A tryptophan on a β-strand stands out at this site on dynein axonemal light chain 1, which also takes in neighboring tyrosines, an acidic helical stretch and a loop near the C-terminus. The binder was a nanobody, numbered here sequentially rather than by an antibody scheme. All structures and outcomes below were computed, and none came from a binding experiment.

Target: MLYLNFILNNLCELWISYNLIEKLKGIHWMKNLKVLYMSNNLVKDWAEFARLADLPCLVDLVFVGNPLEDKHSAEGTWMAEASKQLPNLKKLDGTPLIKQEEDEGNEES

Starting nanobody: QVQLVESGGGLVQAGGSLRLSCVVSGSSISDNRVGWYRQAPGKQRELVAAIFANGRTRYVDSVKGRFTISKDNAKKTVYLQMNSLKPEDTADYFCNLRYDRPPFPSVWGQGTQVTVSS

Predicted complex (target, then binder):
């Protein structure tokens, strides 16, 4: 028990793609996690996805192949809505994200 | 080493058609997922269509029935046939090759602009 919590708290990368994960309960233990590859799981709700916002260091996420992603990609809103939920994320599904802060206006300098 | 070169963009009136091509060099496309994304100014790059190694396809709902993704493995080329174009289809279109195994490396082309005037 204590070893697992210590290990999870120190992880910087987690590769858990192609599993049967539906819920992200306990993800908050991974305070140092920077990279999460969890493609092809069974996460379908924004409420579960929002738990990833509790990860202060997360910058690189692969989530493609989850029902949530599939639905919102079909609507054309996946990248926009996911980046809004995770404003510190730099890359989603291999795609660099535009910052949600005021980052324009450095043209012609 | 792996390069993707898009072509076929341009200016077209609403209702018109364009065919985008993406030529891949330095890798095969038979075992990889390839796709087309588009990005309007100030917006995130969003999926338009993808074709998987097994031939299965995905489309965003707004282009279903109008756009068709296809590939030619021998020519290492991915196509996007775009029919019944609308002003809201205006964007930079990017080809993407993604390896579907960790660490999920992906390669992007430079983009080709599509402008649909009303």
């Amino acid at each position: 028990m204590l070893y697992l919590n210590f290990i999870l708290n120190n992880l910087c990368e987690l590769w858990i793609s192609y599993n049967l994960i539906e819920k992200l309960k306990g993800i908050h233990w991974m305070k140092n996690l920077k990279v999460l590859y969890m493609s092809n799981n069974l996460v379908k709700d924004w409420a579960e996805f929002a738990r990833l916002a509790d990860l202060p260091c997360l910058v690189d996420l692969v989530f493609v192949g989850n029902p949530l992603e599939d639905k919102h990609s079909a609507e054309g809103t996946w990248m926009a809505e996911a980046s809004k939920q995770l404003p510190n994320l730099k890359k989603l599904d291999g795609t660099p994200l535009i910052k949600q802060e005021e980052d324009e206006g450095n043209e012609e300098s | 080493q792996v390069q993707l070169v898009e072509s076929g963009g341009g200016l077209v009136q609403a209702g018109g058609s364009l065919r985008l091509s993406c030529v891949v060099s330095g890798s095969s496309i038979s075992d990889n997922r390839v796709g087309w994304y588009r990005q309007a100014p100030g917006k995130q790059r969003e999926l338009v269509a993808a074709i998987f190694a097994n031939g299965r396809t995905r489309y965003v709902d707004s282009v279903k029935g109008r756009f068709t993704i296809s590939k030619d493995n021998a020519k290492k080329t991915v196509y996007l046939q775009m029919n019944s174009l609308k002003p809201e289809d205006t964007a930079d279109y990017f080809c993407n090759l993604r390896y579907d195994r960790p660490p999920f490396p992906s390669v992007w082309g430079q983009g080709t602009q599509v402008t649909v005037s009303s």

In the starting model, CDR3 lay across target Trp15, Tyr18, Tyr37 and Val62, while Arg58 in CDR2 paired with target Glu69 and Asp70. Framework residues met the target from Ala74 to Ser83 and from Gly94 to Ile98.

## Variant 1: Arg98Phe and Pro105Glu

In CDR3, Arg98 only grazed target Val64 and Asp93, and Pro105 had no lasting contact. The variant was predicted to bind more tightly and became the current lead. Phe98 packed against Val64, binder Asp100 gained a hydrogen bond to target Tyr18, and Glu105 stayed clear of the target. A nonpolar ring plausibly suited the valine, although neither edit was tested alone.

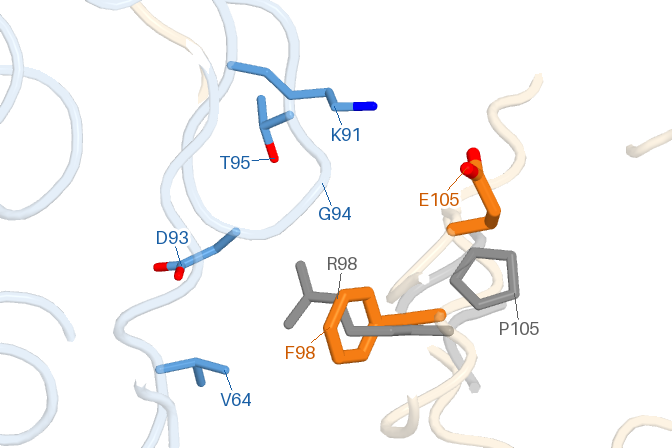
Arg98Phe and Pro105Glu with target Val64, Asp93 and Gly94, showing old side chains in gray, new ones in orange and target residues in blue. Each close-up shows one of several predicted models, with close polar atoms joined by dashes; the text follows the consensus of the predictions, so the two can differ.

## Variant 2: Phe98Leu and Ser106Arg

Phe98 rested on target Val64, while Ser106, also in CDR3, sat against target Gly94 and hydrogen-bonded to its backbone. Predicted affinity decreased sharply, and no reliable pose emerged. Arginine may have been too bulky so near the target backbone, but leucine could have contributed.

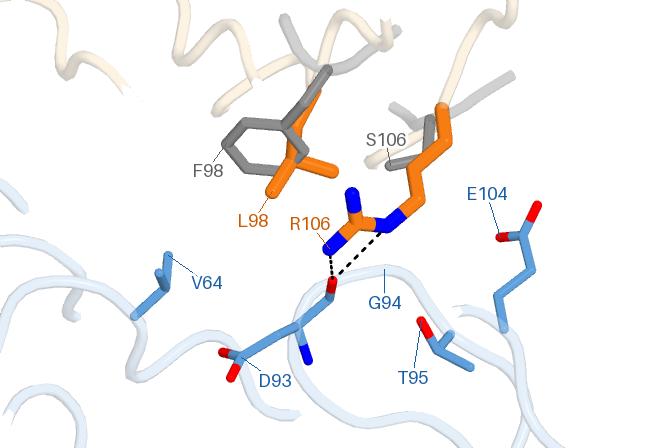
Ser106Arg and Phe98Leu with target Val64, Asp93 and Gly94.

## Variant 3: Ser106Gln

This time only the serine bonded to target Gly94 changed. The edit was computed to be strongly unfavorable, leaving the pose uncertain. Glutamine can also donate hydrogen bonds, so its extra length was the likelier problem.

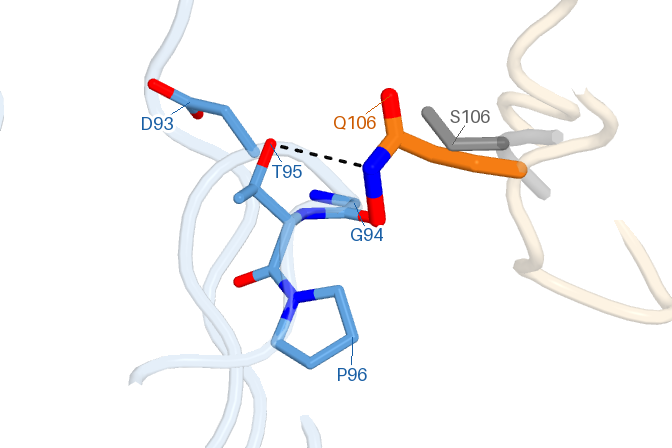
Ser106Gln with target Asp93, Gly94 and Thr95.

## Variant 4: Arg58Tyr

Binder Arg58 formed salt bridges with target Glu69 and Asp70. With tyrosine there, the design ranked far worse and could not be placed reliably. A neutral ring presumably could not replace a positive charge facing these carboxylates.

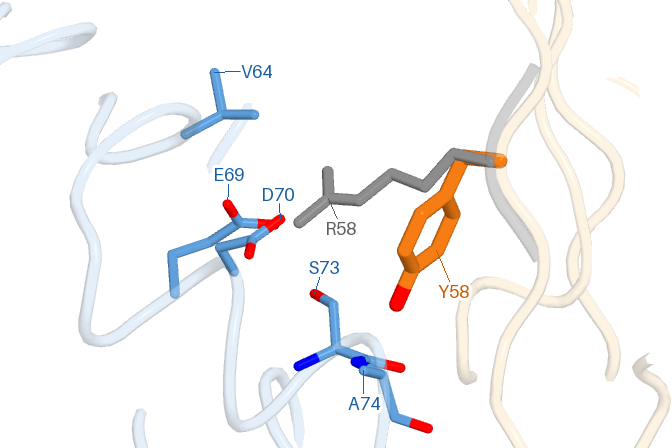
Arg58Tyr, overlaid on the earlier pose, with target Glu69 and Asp70.

## Variant 5: Arg58Thr and Phe98Ile

These edits replaced the arginine at the target's acidic pair and the ring on target Val64. Much weaker binding was predicted, without a dependable pose. Threonine lacks arginine's charge and reach, a plausible cause, though isoleucine's share was unknown.

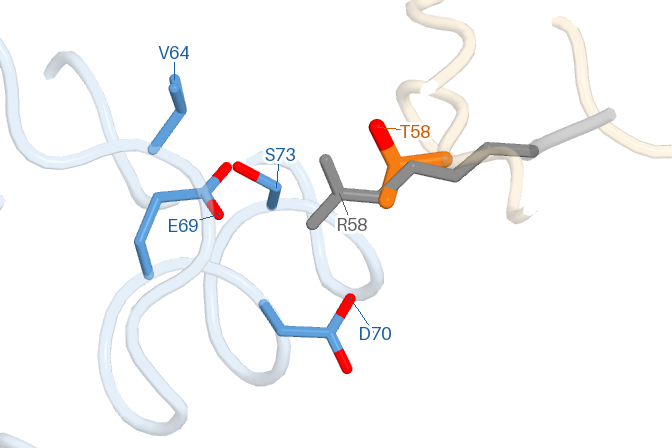
Arg58Thr with target Glu69 and Asp70.

## Variant 6: Pro103Val

In CDR3, the backbone of Pro103 hydrogen-bonded to target Tyr37. Predicted affinity increased, making this the current lead. Val103 packed on target Trp15, which binder Pro102 no longer did, and binder Arg101 and Phe104 gained packing on target Tyr18 and Gly94, respectively. Removing the proline may have let the loop resettle with a nonpolar side chain on the indole.

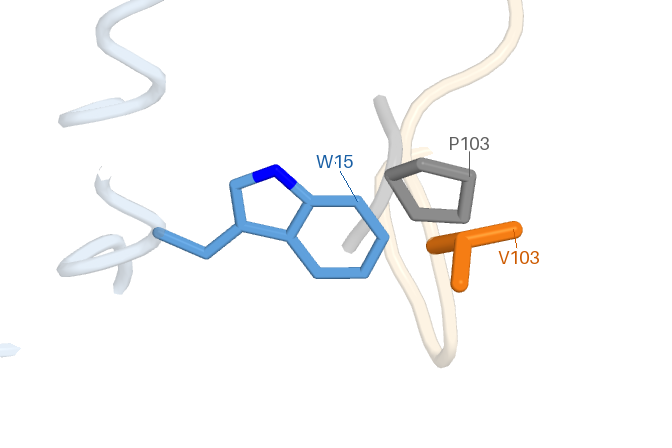
Pro103Val with target Trp15, the old binder overlaid on the new pose.

## Variant 7: Phe98Ala and Phe104Arg

Phe98 covered target Val64, and Phe104 in CDR3 nestled among target Tyr37, Val62, Asp93 and Gly94. The pair was computed to be highly unfavorable, and no convincing pose remained. Losing both rings and bringing a charge against Tyr37 and Val62 probably undermined the nonpolar packing.

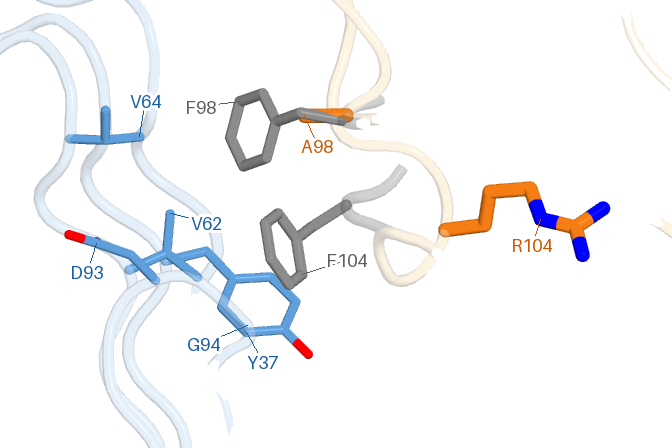
Phe104Arg and Phe98Ala, overlaid on the earlier pose, with target Tyr37, Val62 and Val64.

## Variant 8: Arg33Ile and Arg58Asn

Arg33 in CDR1 just brushed target Val64, whereas Arg58 held the salt bridges and a hydrogen bond to target Asp70's backbone. This variant ranked far worse, its placement unresolved. Losing the charge at 58 would fit the earlier results, but Arg33Ile could not be cleared.

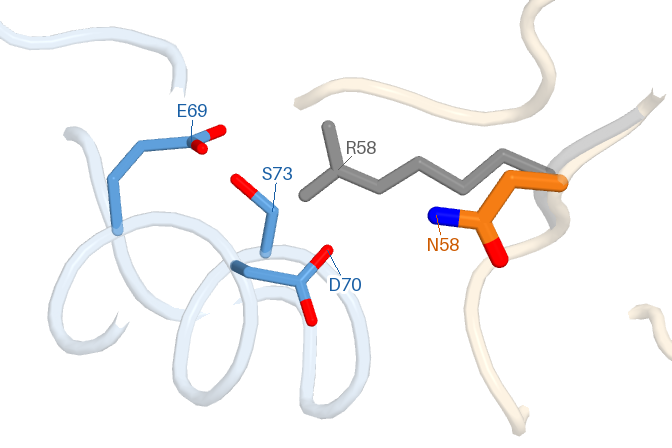
Arg58Asn, overlaid on the earlier pose, with target Glu69 and Asp70.

## Variant 9: Asp100Gln

Asp100 in CDR3 lay against target Tyr18 and hydrogen-bonded to Tyr18, Ser39 and Asn40. The variant was predicted to bind more weakly. Gln100 kept only a glancing contact with Tyr18, and binder Arg101 lost its packing there. The longer, neutral amide apparently fitted these hydrogen-bond donors less well than a short carboxylate.

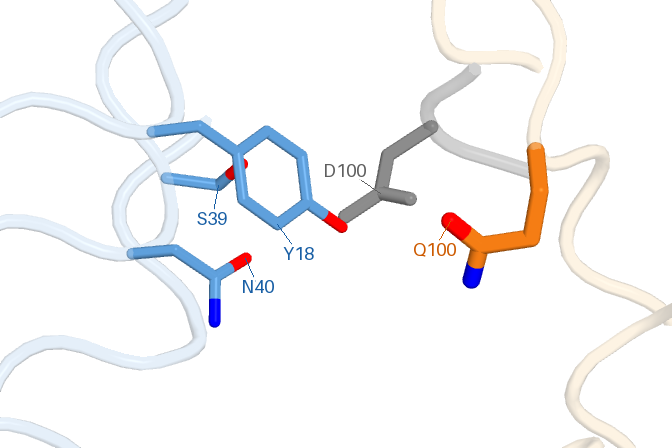
Asp100Gln with target Tyr18, Ser39 and Asn40.

## Variant 10: Phe98Gln and Arg101Ala

Phe98 leaned on target Val64, and Arg101 in CDR3 on target Tyr18. Predicted affinity was essentially unchanged, and the current lead was kept. Gln98 skimmed Val64 and Asp93, while Ala101 made no persistent contact. Unless the edits offset each other, neither original contact mattered much.

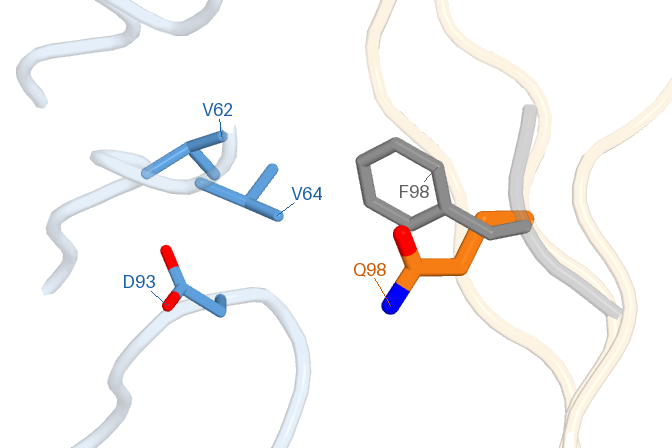
Phe98Gln with target Val62, Val64 and Asp93.

## Variant 11: Phe98Met and Pro102Lys

Phe98 still packed on target Val64, while Pro102 in CDR3 had no stable partner. The combination ranked better and became the current lead. Met98 lightly touched Val64 and Asp93, and Lys102 grazed target Trp15. At target Tyr18, binder Asp100 gained a backbone hydrogen bond and Arg101 lost its packing. These small shifts did not clearly explain the gain or assign it to either edit.

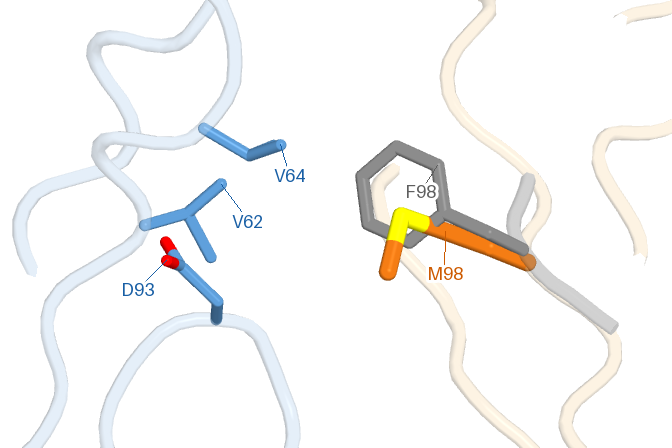
Phe98Met with target Val62, Val64 and Asp93.

## Variant 12: Arg33Lys and Asp100Asn

Arg33 was in marginal contact with target Val64, and Asp100 bonded to target Tyr18, Ser39 and Asn40. Predicted affinity decreased steeply, with no trustworthy pose. Asparagine keeps aspartate's size but loses its charge, which may have weakened those bonds; the lysine's effect was not separable.

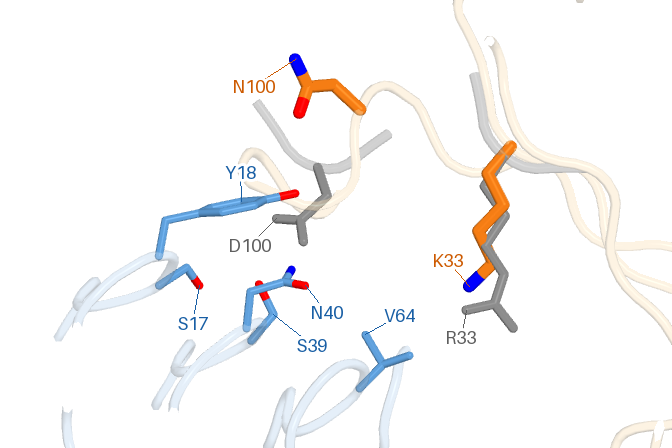
Asp100Asn and Arg33Lys, overlaid on the earlier pose, with target Tyr18, Ser39, Asn40 and Val64.

## Variant 13: Phe104Asn

Phe104 spanned target Tyr37, Val62, Asp93 and Gly94. Its replacement was computed to be very unfavorable. Asn104 reached only Tyr37, binder Asp100 lost its Tyr18 packing and Ser39 bond, and binder Arg58 stopped packing on Asp70. The ring therefore seemed both to fill this patch and to steady contacts beyond it.

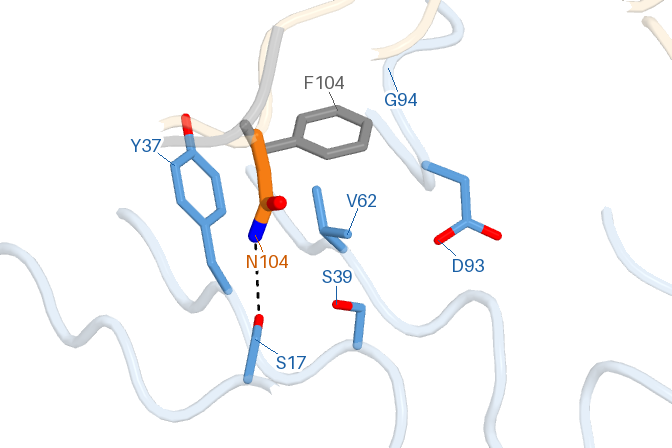
Phe104Asn with target Tyr37, Val62, Asp93 and Gly94.

## Variant 14: Asp100Pro and Ser106Tyr

Asp100 engaged target Tyr18, Ser39 and Asn40, and Ser106 rested on target Gly94. The design was predicted to bind much more weakly. Pro100 retained only the backbone bond to Tyr18. Tyr106 still met Gly94, but binder Phe104 lost Asp93 and Gly94, perhaps crowded out. Added packing of binder Gln44 on Ile98 and Met98 on Val64 did not compensate.

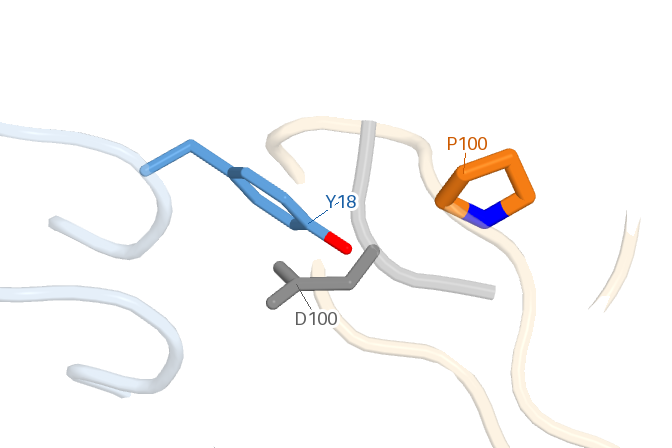
Asp100Pro with target Tyr18, the old binder overlaid on the new pose.

## Variant 15: Phe104Leu and Ser106Ile

Both original residues touched target Gly94, with Phe104 also covering Tyr37, Val62 and Asp93. The result ranked far worse. Ile106 took over contacts with Val62, Asp93 and Gly94, leaving Leu104 only faint ones nearby. Binder Asp100 lost its bonds to Tyr18 and Ser39, and Arg58 its bridge to Glu69. Aliphatic packing apparently could not hold the same arrangement.

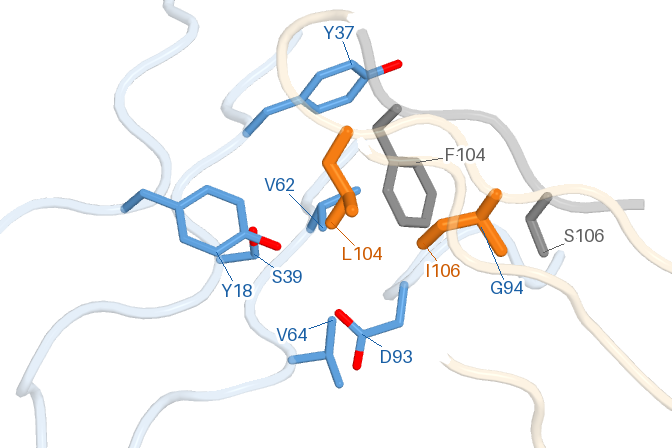
Phe104Leu and Ser106Ile with target Tyr37, Val62, Asp93 and Gly94.

## Variant 16: Val103Pro

This edit restored the starting proline where Val103 packed on target Trp15. Predicted affinity hardly moved, so valine stayed. Pro103 also packed on Trp15, suggesting that valine's earlier advantage depended on the surrounding loop, which now carried Met98 and Lys102.

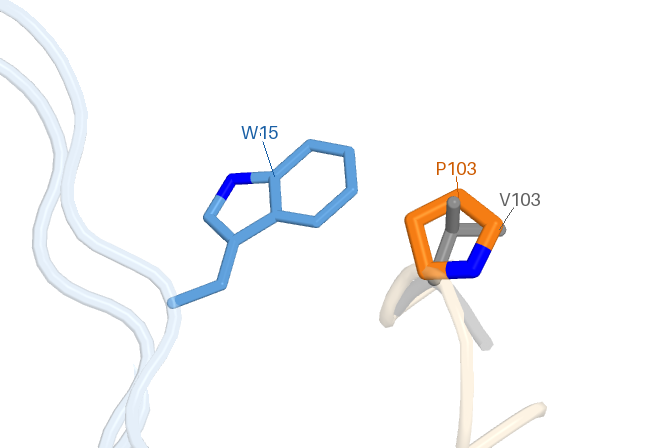
Val103Pro with target Trp15.

## Variant 17: Asp100Tyr

Here only the aspartate bonded to target Tyr18, Ser39 and Asn40 changed. The substitution was computed to be severely unfavorable, and no pose could be trusted. A large, neutral ring probably could not fit where the compact carboxylate had sat.

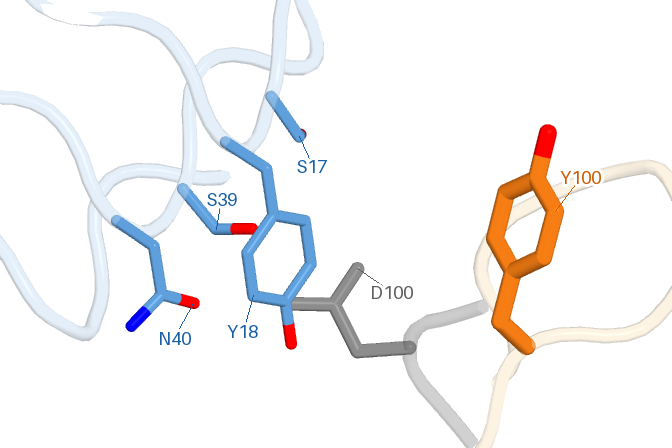
Asp100Tyr with target Tyr18, Ser39 and Asn40.

## Variant 18: Arg58Lys and Ser106Gly

Arg58 bridged target Glu69 and Asp70 and packed on the latter, while Ser106 lay against target Gly94. Much weaker binding was predicted. Lys58 preserved the salt bridges but not the packing, Gly106 scarcely reached Gly94, and binder Asp100 lost its bonds to Tyr18 and Ser39. Glycine may have loosened CDR3, or lysine may have been an incomplete substitute.

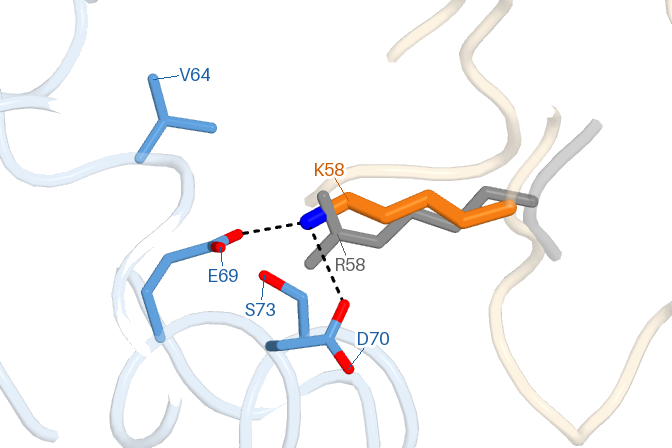
Arg58Lys with target Glu69 and Asp70.

## What the target wants

The best design was variant 11, carrying Arg98Met, Pro102Lys, Pro103Val and Pro105Glu. It ranked far better than the start and had a confidently predicted interface.

Final nanobody: QVQLVESGGGLVQAGGSLRLSCVVSGSSISDNRVGWYRQAPGKQRELVAAIFANGRTRYVDSVKGRFTISKDNAKKTVYLQMNSLKPEDTADYFCNLMYDRKVFESVWGQGTQVTVSS

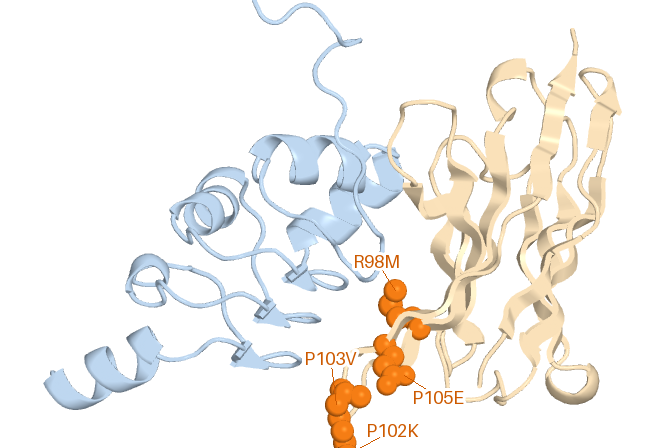
The final complex, with the target in pale blue, the binder in pale orange and side chains differing from the start as orange spheres.

The predictions favored four binder residues, each costly to replace even alone: Arg58, long and positive, against target Glu69 and Asp70; Asp100, short and acidic, at Tyr18, Ser39 and Asn40; Phe104, aromatic, over Tyr37 and Val62; and Ser106, small and polar, against Gly94. Framework Gln44, Arg45, Glu46, Asp61 and Trp108 also carried contacts but were never varied.

The models allowed more freedom at binder positions 98, 101 and 102, and accepted a compact nonpolar residue at 103, valine or proline, on target Trp15. They argued against removing the charge at 58 or 100, giving up the ring at 104, or enlarging 106. Even lysine at 58 and glycine at 106, tried together, ranked poorly.